Target, cytochrome c oxidase assembly factor 6 from Dothideomycetes: MGWLPAWGSTSEPERPSSTSDTANSDDYRPPGRQTRARCWDSRDVFNECLNRNNILDAIKDKDAADKACRKESDLFEKNCASSWVTYFKQRRVAEYEKEQMLKKQEAQTLASR

Starting nanobody, numbered sequentially along the chain: QVQLVESGGGSVQAGGSLRLSCAASGNTDSIYAMGWFRQAPGKEREGVAALIKTIGLPYYADSVKGRFTVSLDNAKNTVYLQMNSLKPEDTALYYCAANVKRKVLGLLRVGLYDYWGQGTQVTVSA

Predicted structure:
Amino acid sequence: MGWLPAWGSTSEPERPSSTSDTANSDDYRPPGRQTRARCWDSRDVFNECLNRNNILDAIKDKDAADKACRKESDLFEKNCASSWVTYFKQRRVAEYEKEQMLKKQEAQTLASR
Amino acid sequence: QVQLVESGGGSVQAGGSLRLSCAASGNTDSIYAMGWFRQAPGKEREGVAALIKTIGLPYYADSVKGRFTVSLDNAKNTVYLQMNSLKPEDTALYYCAANVKRKVLGLLRVGLYDYWGQGTQVTVSA
């Protein structure tokens, strides 16, 4: 790799220490503002690609997600620590299931009136 | 506040190329995405291309994929639209726009954009 994109060319903010093998809070440094923005922006782009392709669970359906959304997945993994990537994929499913439960609740309430 | 200034429009024969520029000034740190839109006479303004500033990810309308390229120079706060293989159907007034709403869905939709340039004319003759 001979050349980096201009928008990331200054010294990178410290990476999150959550890459694989430690959860020691004394070593944890929150990502800088620009690094966090890249992580969150790449997450949102990946999730929108999943929406377009009717994929809810990118962990369970990893092969489909990688096939349909490869570029977005690569950006997401590049810009976020792996533990955050896993967390956001899990959270997407949990939030969808919560929304479905609330819709059933509202429909049952309306039907009982 | 964000100000946008387009340049690079003109007349060209079909098959030709043009490069549009859009310089952003003011509160440019608030910009989430920059987009190019176009409006032909009697038609609605339509999205052409957009780019998410932090990650450099481009989006294109199907009608321009493979022919147009959007890019960003962060040092100059300038977004470019390289237009190749131009067709008479590409004739329009081209606008630069900036999105500060931080929404991914609808990046080619007019309503997502808060700030607009004055436009630059592109005319493609047969």

The site is a helical surface where charged target residues, including R38, D41, D44, E48, K71 and E72, surround the hydrophobic V45 and L75. The nanobody meets it with Y32 in CDR1, T54, I55 and L57 in CDR2, and R102, V104 and L105 in CDR3. All structures and binding effects here are computed, and none is measured. Each mutant is compared with the template, the best design so far.

T54V with G56L is expected to be a far weaker binder, with no reliable pose. The binder's T54 hydrogen-bonds to the target's D41, which valine's side chain cannot do. Leucine also replaces a flexible glycine, so either substitution could be responsible.

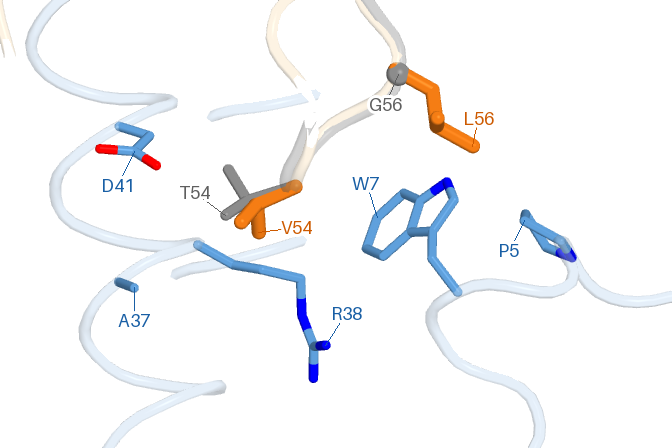
T54V and G56L overlaid on the template's pose near target R38 and D41, with old side chains gray, new ones orange and target residues blue. Only one of the repeated predictions is pictured each time, with dashes for its possible hydrogen bonds; the text counts only contacts that most of the models share.

I55R alone is expected to reduce affinity sharply. Isoleucine rests against the target's R38, D41 and S42, while the mutant finds no convincing placement. A long, positive side chain probably fits poorly beside R38.

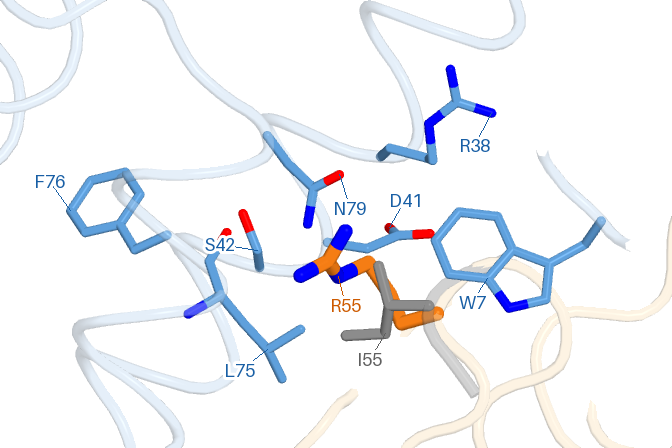
I55R laid onto the template's pose, near target R38, D41 and S42.

Combining T54Q, I55P, R102H and V104I gives a much weaker predicted binder. Its docking is uncertain. The changes include the residue that hydrogen-bonds to the target's D41 and the arginine that forms a salt bridge with it, though neither can be singled out.

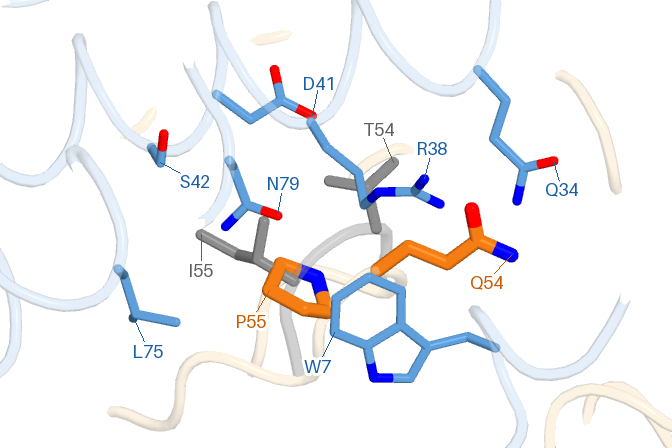
I55P and T54Q on the template's pose, beside target R38, D41 and S42.

With I55L, G56P and L57N, expected affinity falls steeply and no clear pose emerges. Asparagine is a polar substitute for a leucine lying against the target's V45, K71 and L75, and proline may distort the loop.

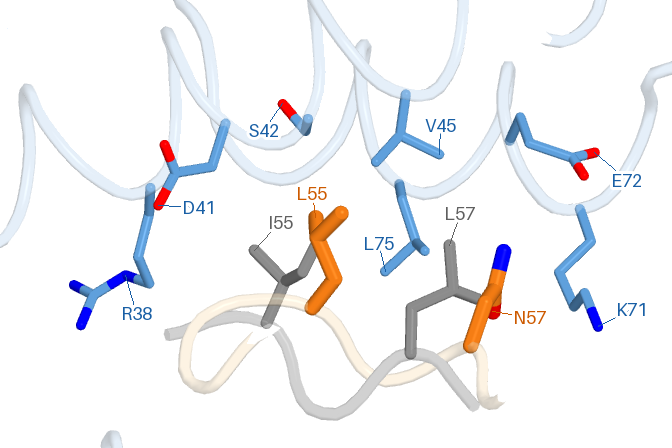
I55L and L57N superimposed on the template's pose, with target R38, V45, K71 and L75.

The I52H, I55E and L57I mutant is expected to bind far more weakly. It has no dependable placement. Glutamate would bring a negative charge close to the target's D41, one plausible cost among these changes.

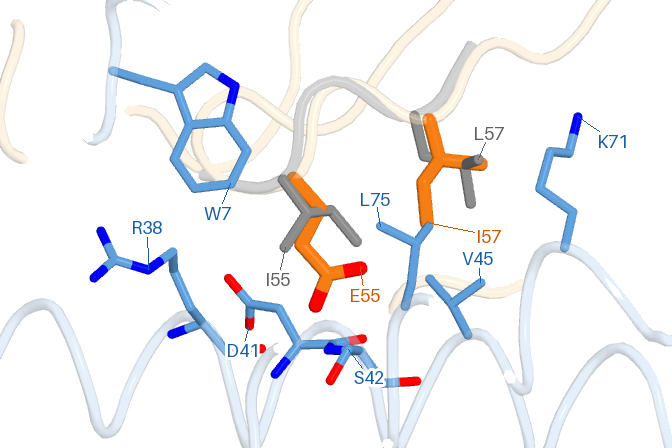
L57I and I55E laid onto the template's pose, near target D41, V45 and L75.

Y32N, I52D, L57Y and L105N together are expected to reduce affinity greatly, leaving the complex poorly defined. The binder's Y32 and L105 had packed against the target's D41 and E48, and aspartate puts a charge where I52 grazed the target's hydrophobic V45. The individual effects cannot be separated.

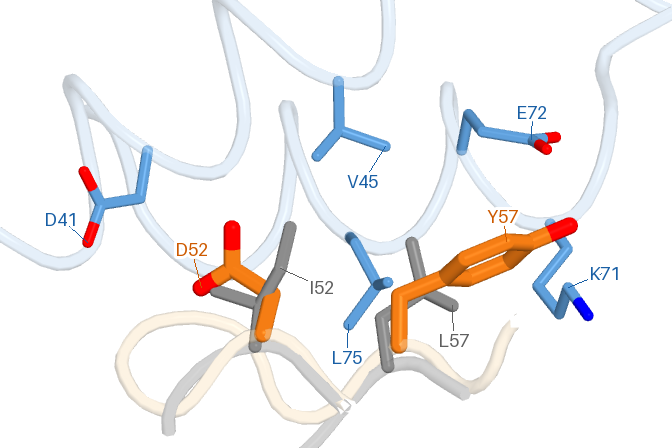
L57Y and I52D on the template's pose, with target V45, K71, E72 and L75.

T54H by itself is expected to make a much weaker binder. Threonine sits against the target's R38 while bonding to D41, and histidine yields no trustworthy pose. The ring may be too large to reproduce that arrangement.

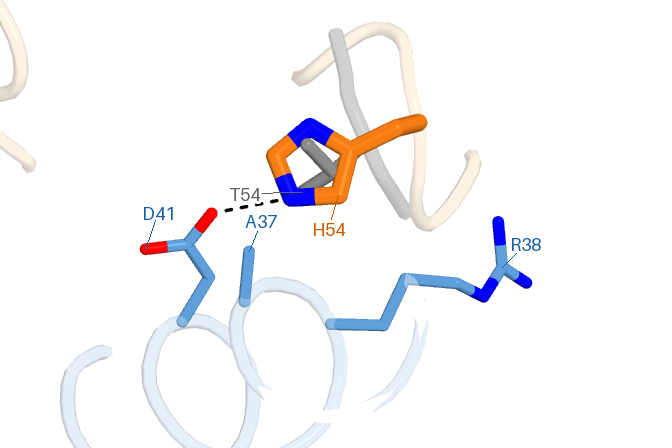
T54H beside target A37, R38 and D41.

For I52V with I55T, the prediction is a large loss of affinity and no settled pose. Both side chains shrink, and threonine adds polarity, which may weaken the packing against the target's R38, D41 and S42.

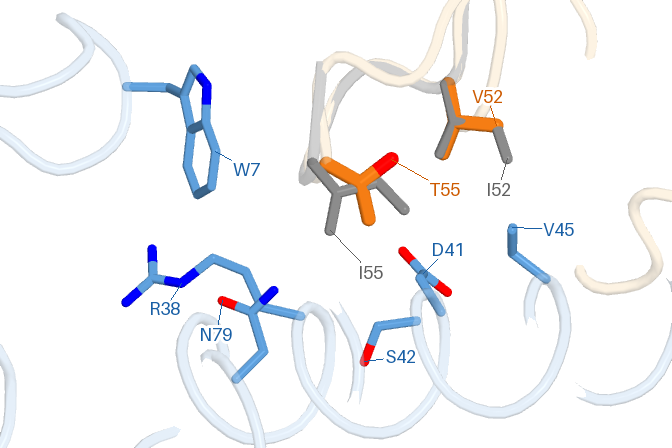
I55T and I52V overlaid on the template's pose, near target R38, S42 and V45.

A mutant carrying T54V, I55L, G56F and L105F is expected to be far weaker. Its position on the target is unresolved. It lacks the hydroxyl that bonds to the target's D41 and must also accommodate two new aromatic rings.

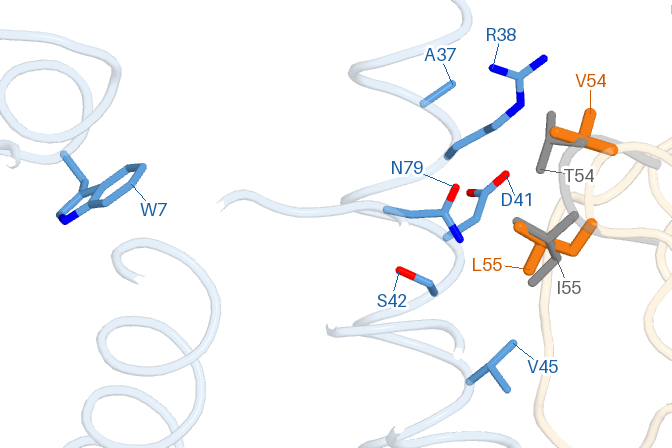
I55L and T54V with target R38, D41, S42 and V45.

L105A is expected to enhance affinity, and this mutant becomes the template. Leucine packed against the target's E48, whereas alanine only brushes it, and the binder's I55 loses contact with the target's S42. These contacts do not explain the gain, although a large hydrophobic group may be unhelpful beside a carboxylate.

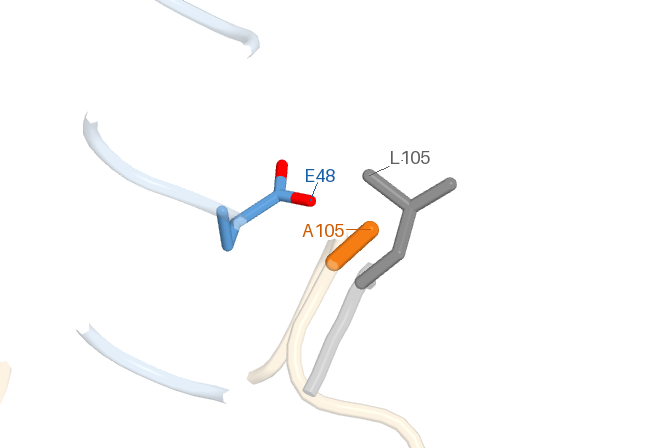
L105A next to target E48.

On this template, Y32L, I55F and L57P give a much weaker expected binder with no credible pose. All three positions pack against the target. Proline could both bend CDR2 and give up leucine's reach toward the target's V45, K71 and L75.

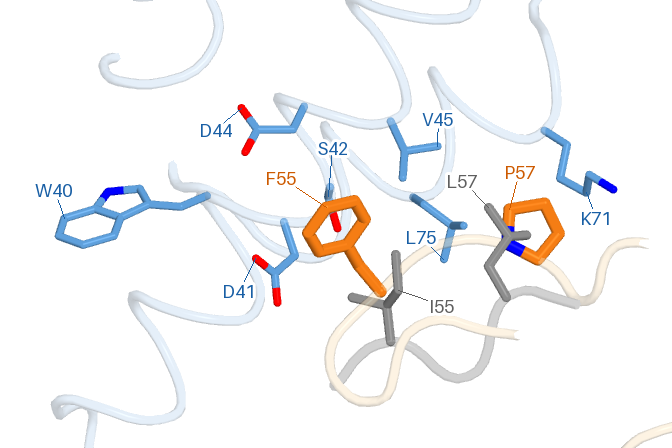
I55F and L57P laid onto the template's pose, near target D41, V45, K71 and L75.

Y32Q, Y59F and R102N are expected to lower affinity substantially. The docking is again uncertain. The target's D41 had an aromatic neighbor in the binder's Y32 and a charged partner in R102, and neutral amides offer neither.

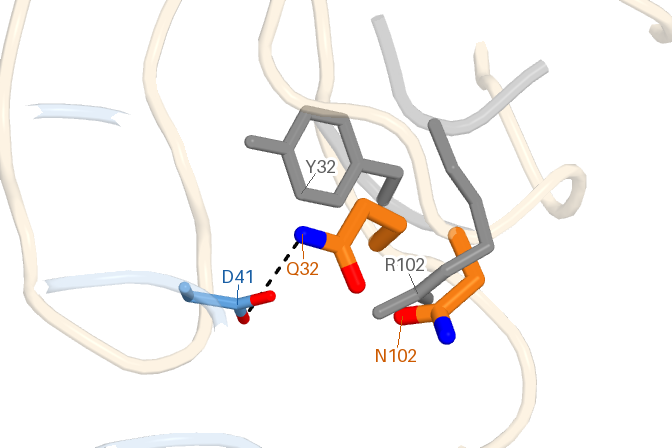
Y32Q and R102N around target D41.

The combination of T54H, I55R and V104K is expected to bind far more weakly, without a reliable pose. The first two were each damaging alone, so this says little about lysine in place of the valine that contacts the target's D44, V45 and E48.

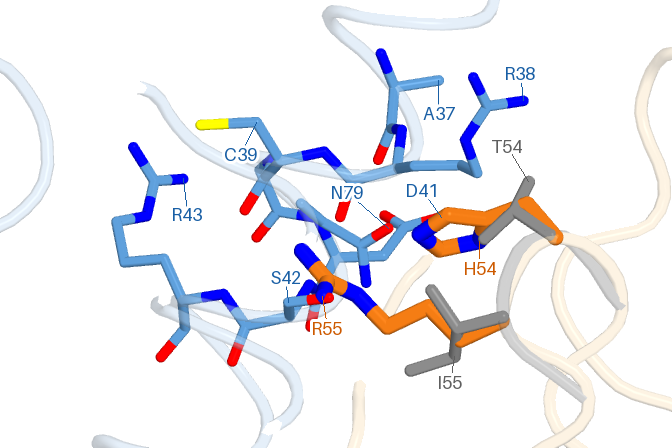
I55R and T54H on the template's pose, beside target R38, D41 and S42.

Y32F, M34F, K53R and T54S produce a stronger expected binder, and all four carry forward. Phenylalanine preserves the packing on the target's D41, while serine keeps the hydrogen bond to it and lies against A37 and R38. Binder positions 34 and 53 make no lasting target contact. The binder's I55 regains the target's S42, and R102 adds a salt bridge to the target's D44, though it also approaches the positive R43. No single substitution can take the credit.

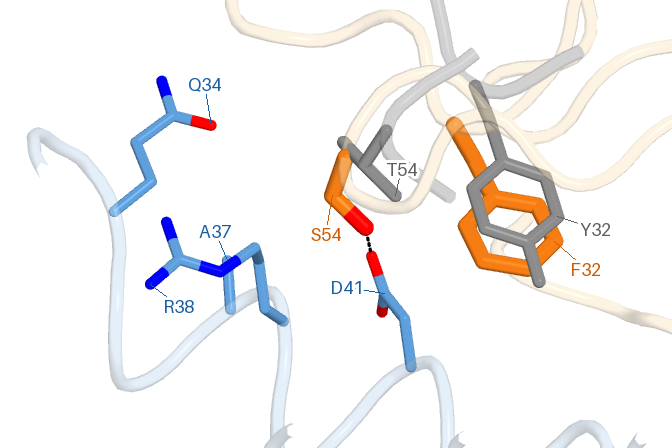
T54S and Y32F near target A37, R38 and D41.

A33T with P58A is expected to increase affinity, and both join the template. Neither position has a stable target contact, so the effect may come through loop shape. The binder's Y59 gains a hydrogen bond to the target's E72, and R102 gains one to the target's W40 backbone. Packing also rearranges: I55 trades the target's S42 for V45, L57 leaves V45, and S54 leaves R38.

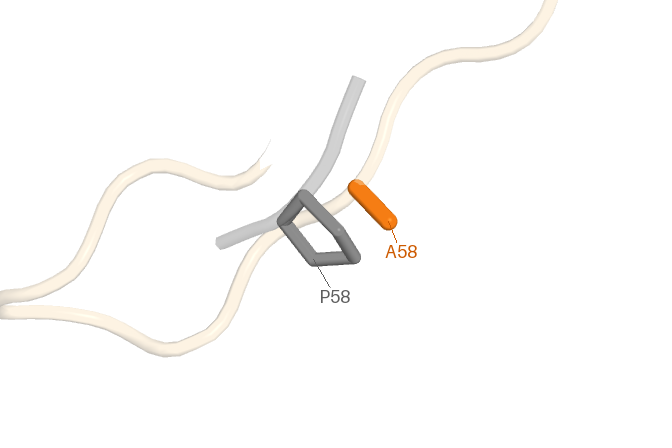
P58A, with no target residue close enough to be drawn.

F32S with S54D is expected to be a weaker binder. Serine gives up the ring's contact with the target's D41. Aspartate hydrogen-bonds to the target's Q34 and makes a backbone hydrogen bond with R38, but replaces the bond to D41 with likely charge repulsion. The binder's R102 also loses its bonds to the target's W40 and D44.

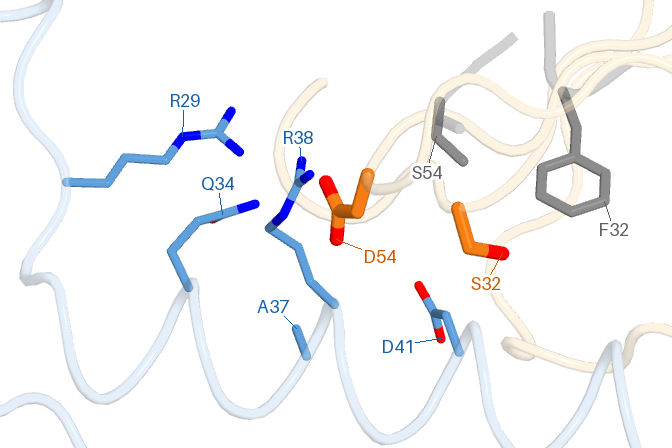
S54D and F32S with target Q34, R38 and D41.

S54Y and A105G are expected to reduce affinity heavily. The pose shifts, and although the binder's L57 recovers the target's V45, tyrosine loses the hydrogen bond to D41 and only skims R38. Glycine barely reaches the target's E48, where alanine had been packing. As with histidine, a ring at binder position 54 may be too bulky.

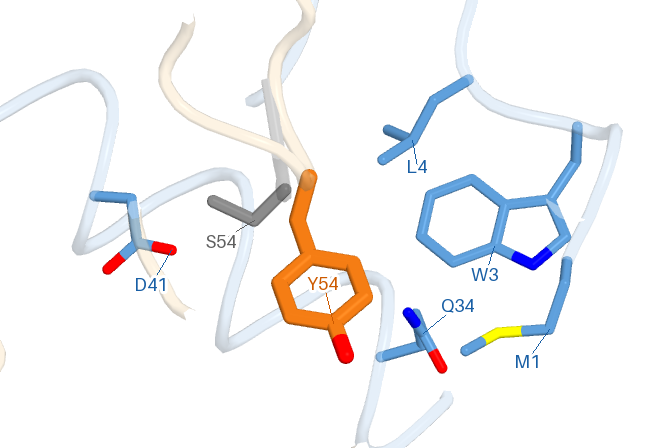
S54Y with the old binder laid onto the new pose, near target Q34 and D41.

D29S, L57Y and G111S are expected to enhance affinity, and the template takes all three. Leucine touched the target's K71 and L75, while tyrosine also covers V45 and E72 and hydrogen-bonds to E72. The binder's Y59 gives up its own bond to E72 and packs against the target's R52. I55 regains the target's S42, and R102 moves away from W40 and R43. Neither new serine makes a persistent contact, so tyrosine is the likeliest contributor, though it is not isolated. Its earlier appearance in a much weaker predicted binder suggests that the surrounding sequence matters.

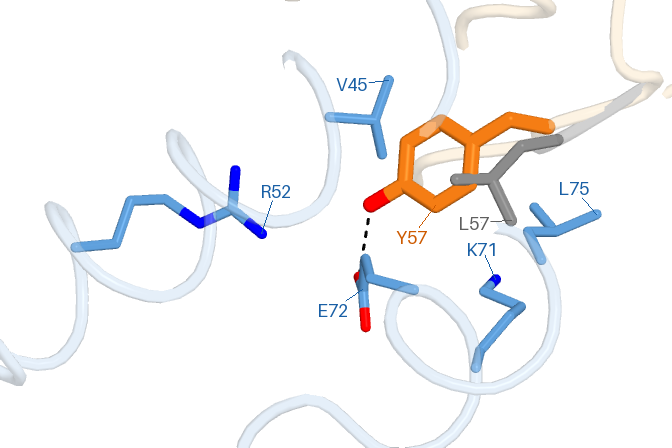
L57Y with target V45, R52, K71, E72 and L75.

The best design overall is this one: QVQLVESGGGSVQAGGSLRLSCAASGNTSSIFTFGWFRQAPGKEREGVAALIRSIGYAYYADSVKGRFTVSLDNAKNTVYLQMNSLKPEDTALYYCAANVKRKVAGLLRVSLYDYWGQGTQVTVSA

It carries D29S, Y32F, A33T, M34F, K53R, T54S, L57Y, P58A, L105A and G111S. It is expected to be a far stronger binder than the starting nanobody, and its interface is modelled with confidence.

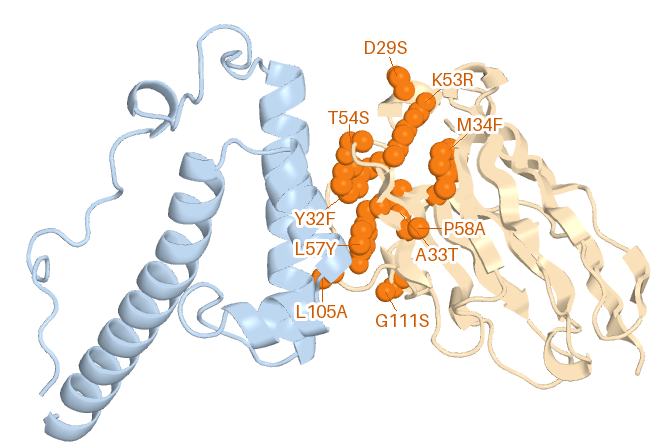
The final complex, with the target pale blue, the binder pale orange and the side chains that differ from the start as orange spheres.

The predictions favor a binder organized around the target's D41, with an aromatic ring at 32, a small hydroxyl side chain at 54 and arginine at 102 for the salt bridge. Isoleucine at 55 packs against the target's R38, D41, S42 and V45, and every mutant replacing it is predicted to bind far more weakly, although only arginine is tested alone.

Farther along the site, the favored design uses tyrosine at 57 to combine packing on the target's V45, K71 and L75 with a hydrogen bond to E72. The backbone of A58 bonds to the target's K71, and Y59 rests on R52. CDR3 adds compact hydrophobic groups, with valine at 104 against the target's D44 and V45, and alanine, preferred over leucine, at 105 beside E48.

The clearest things to avoid are histidine at binder position 54 and arginine at 55. Mutants with several substitutions also argue, less directly, against other bulky or acidic residues at 54, new prolines at 55 to 57, and removing the ring at 32 or the charge at 102.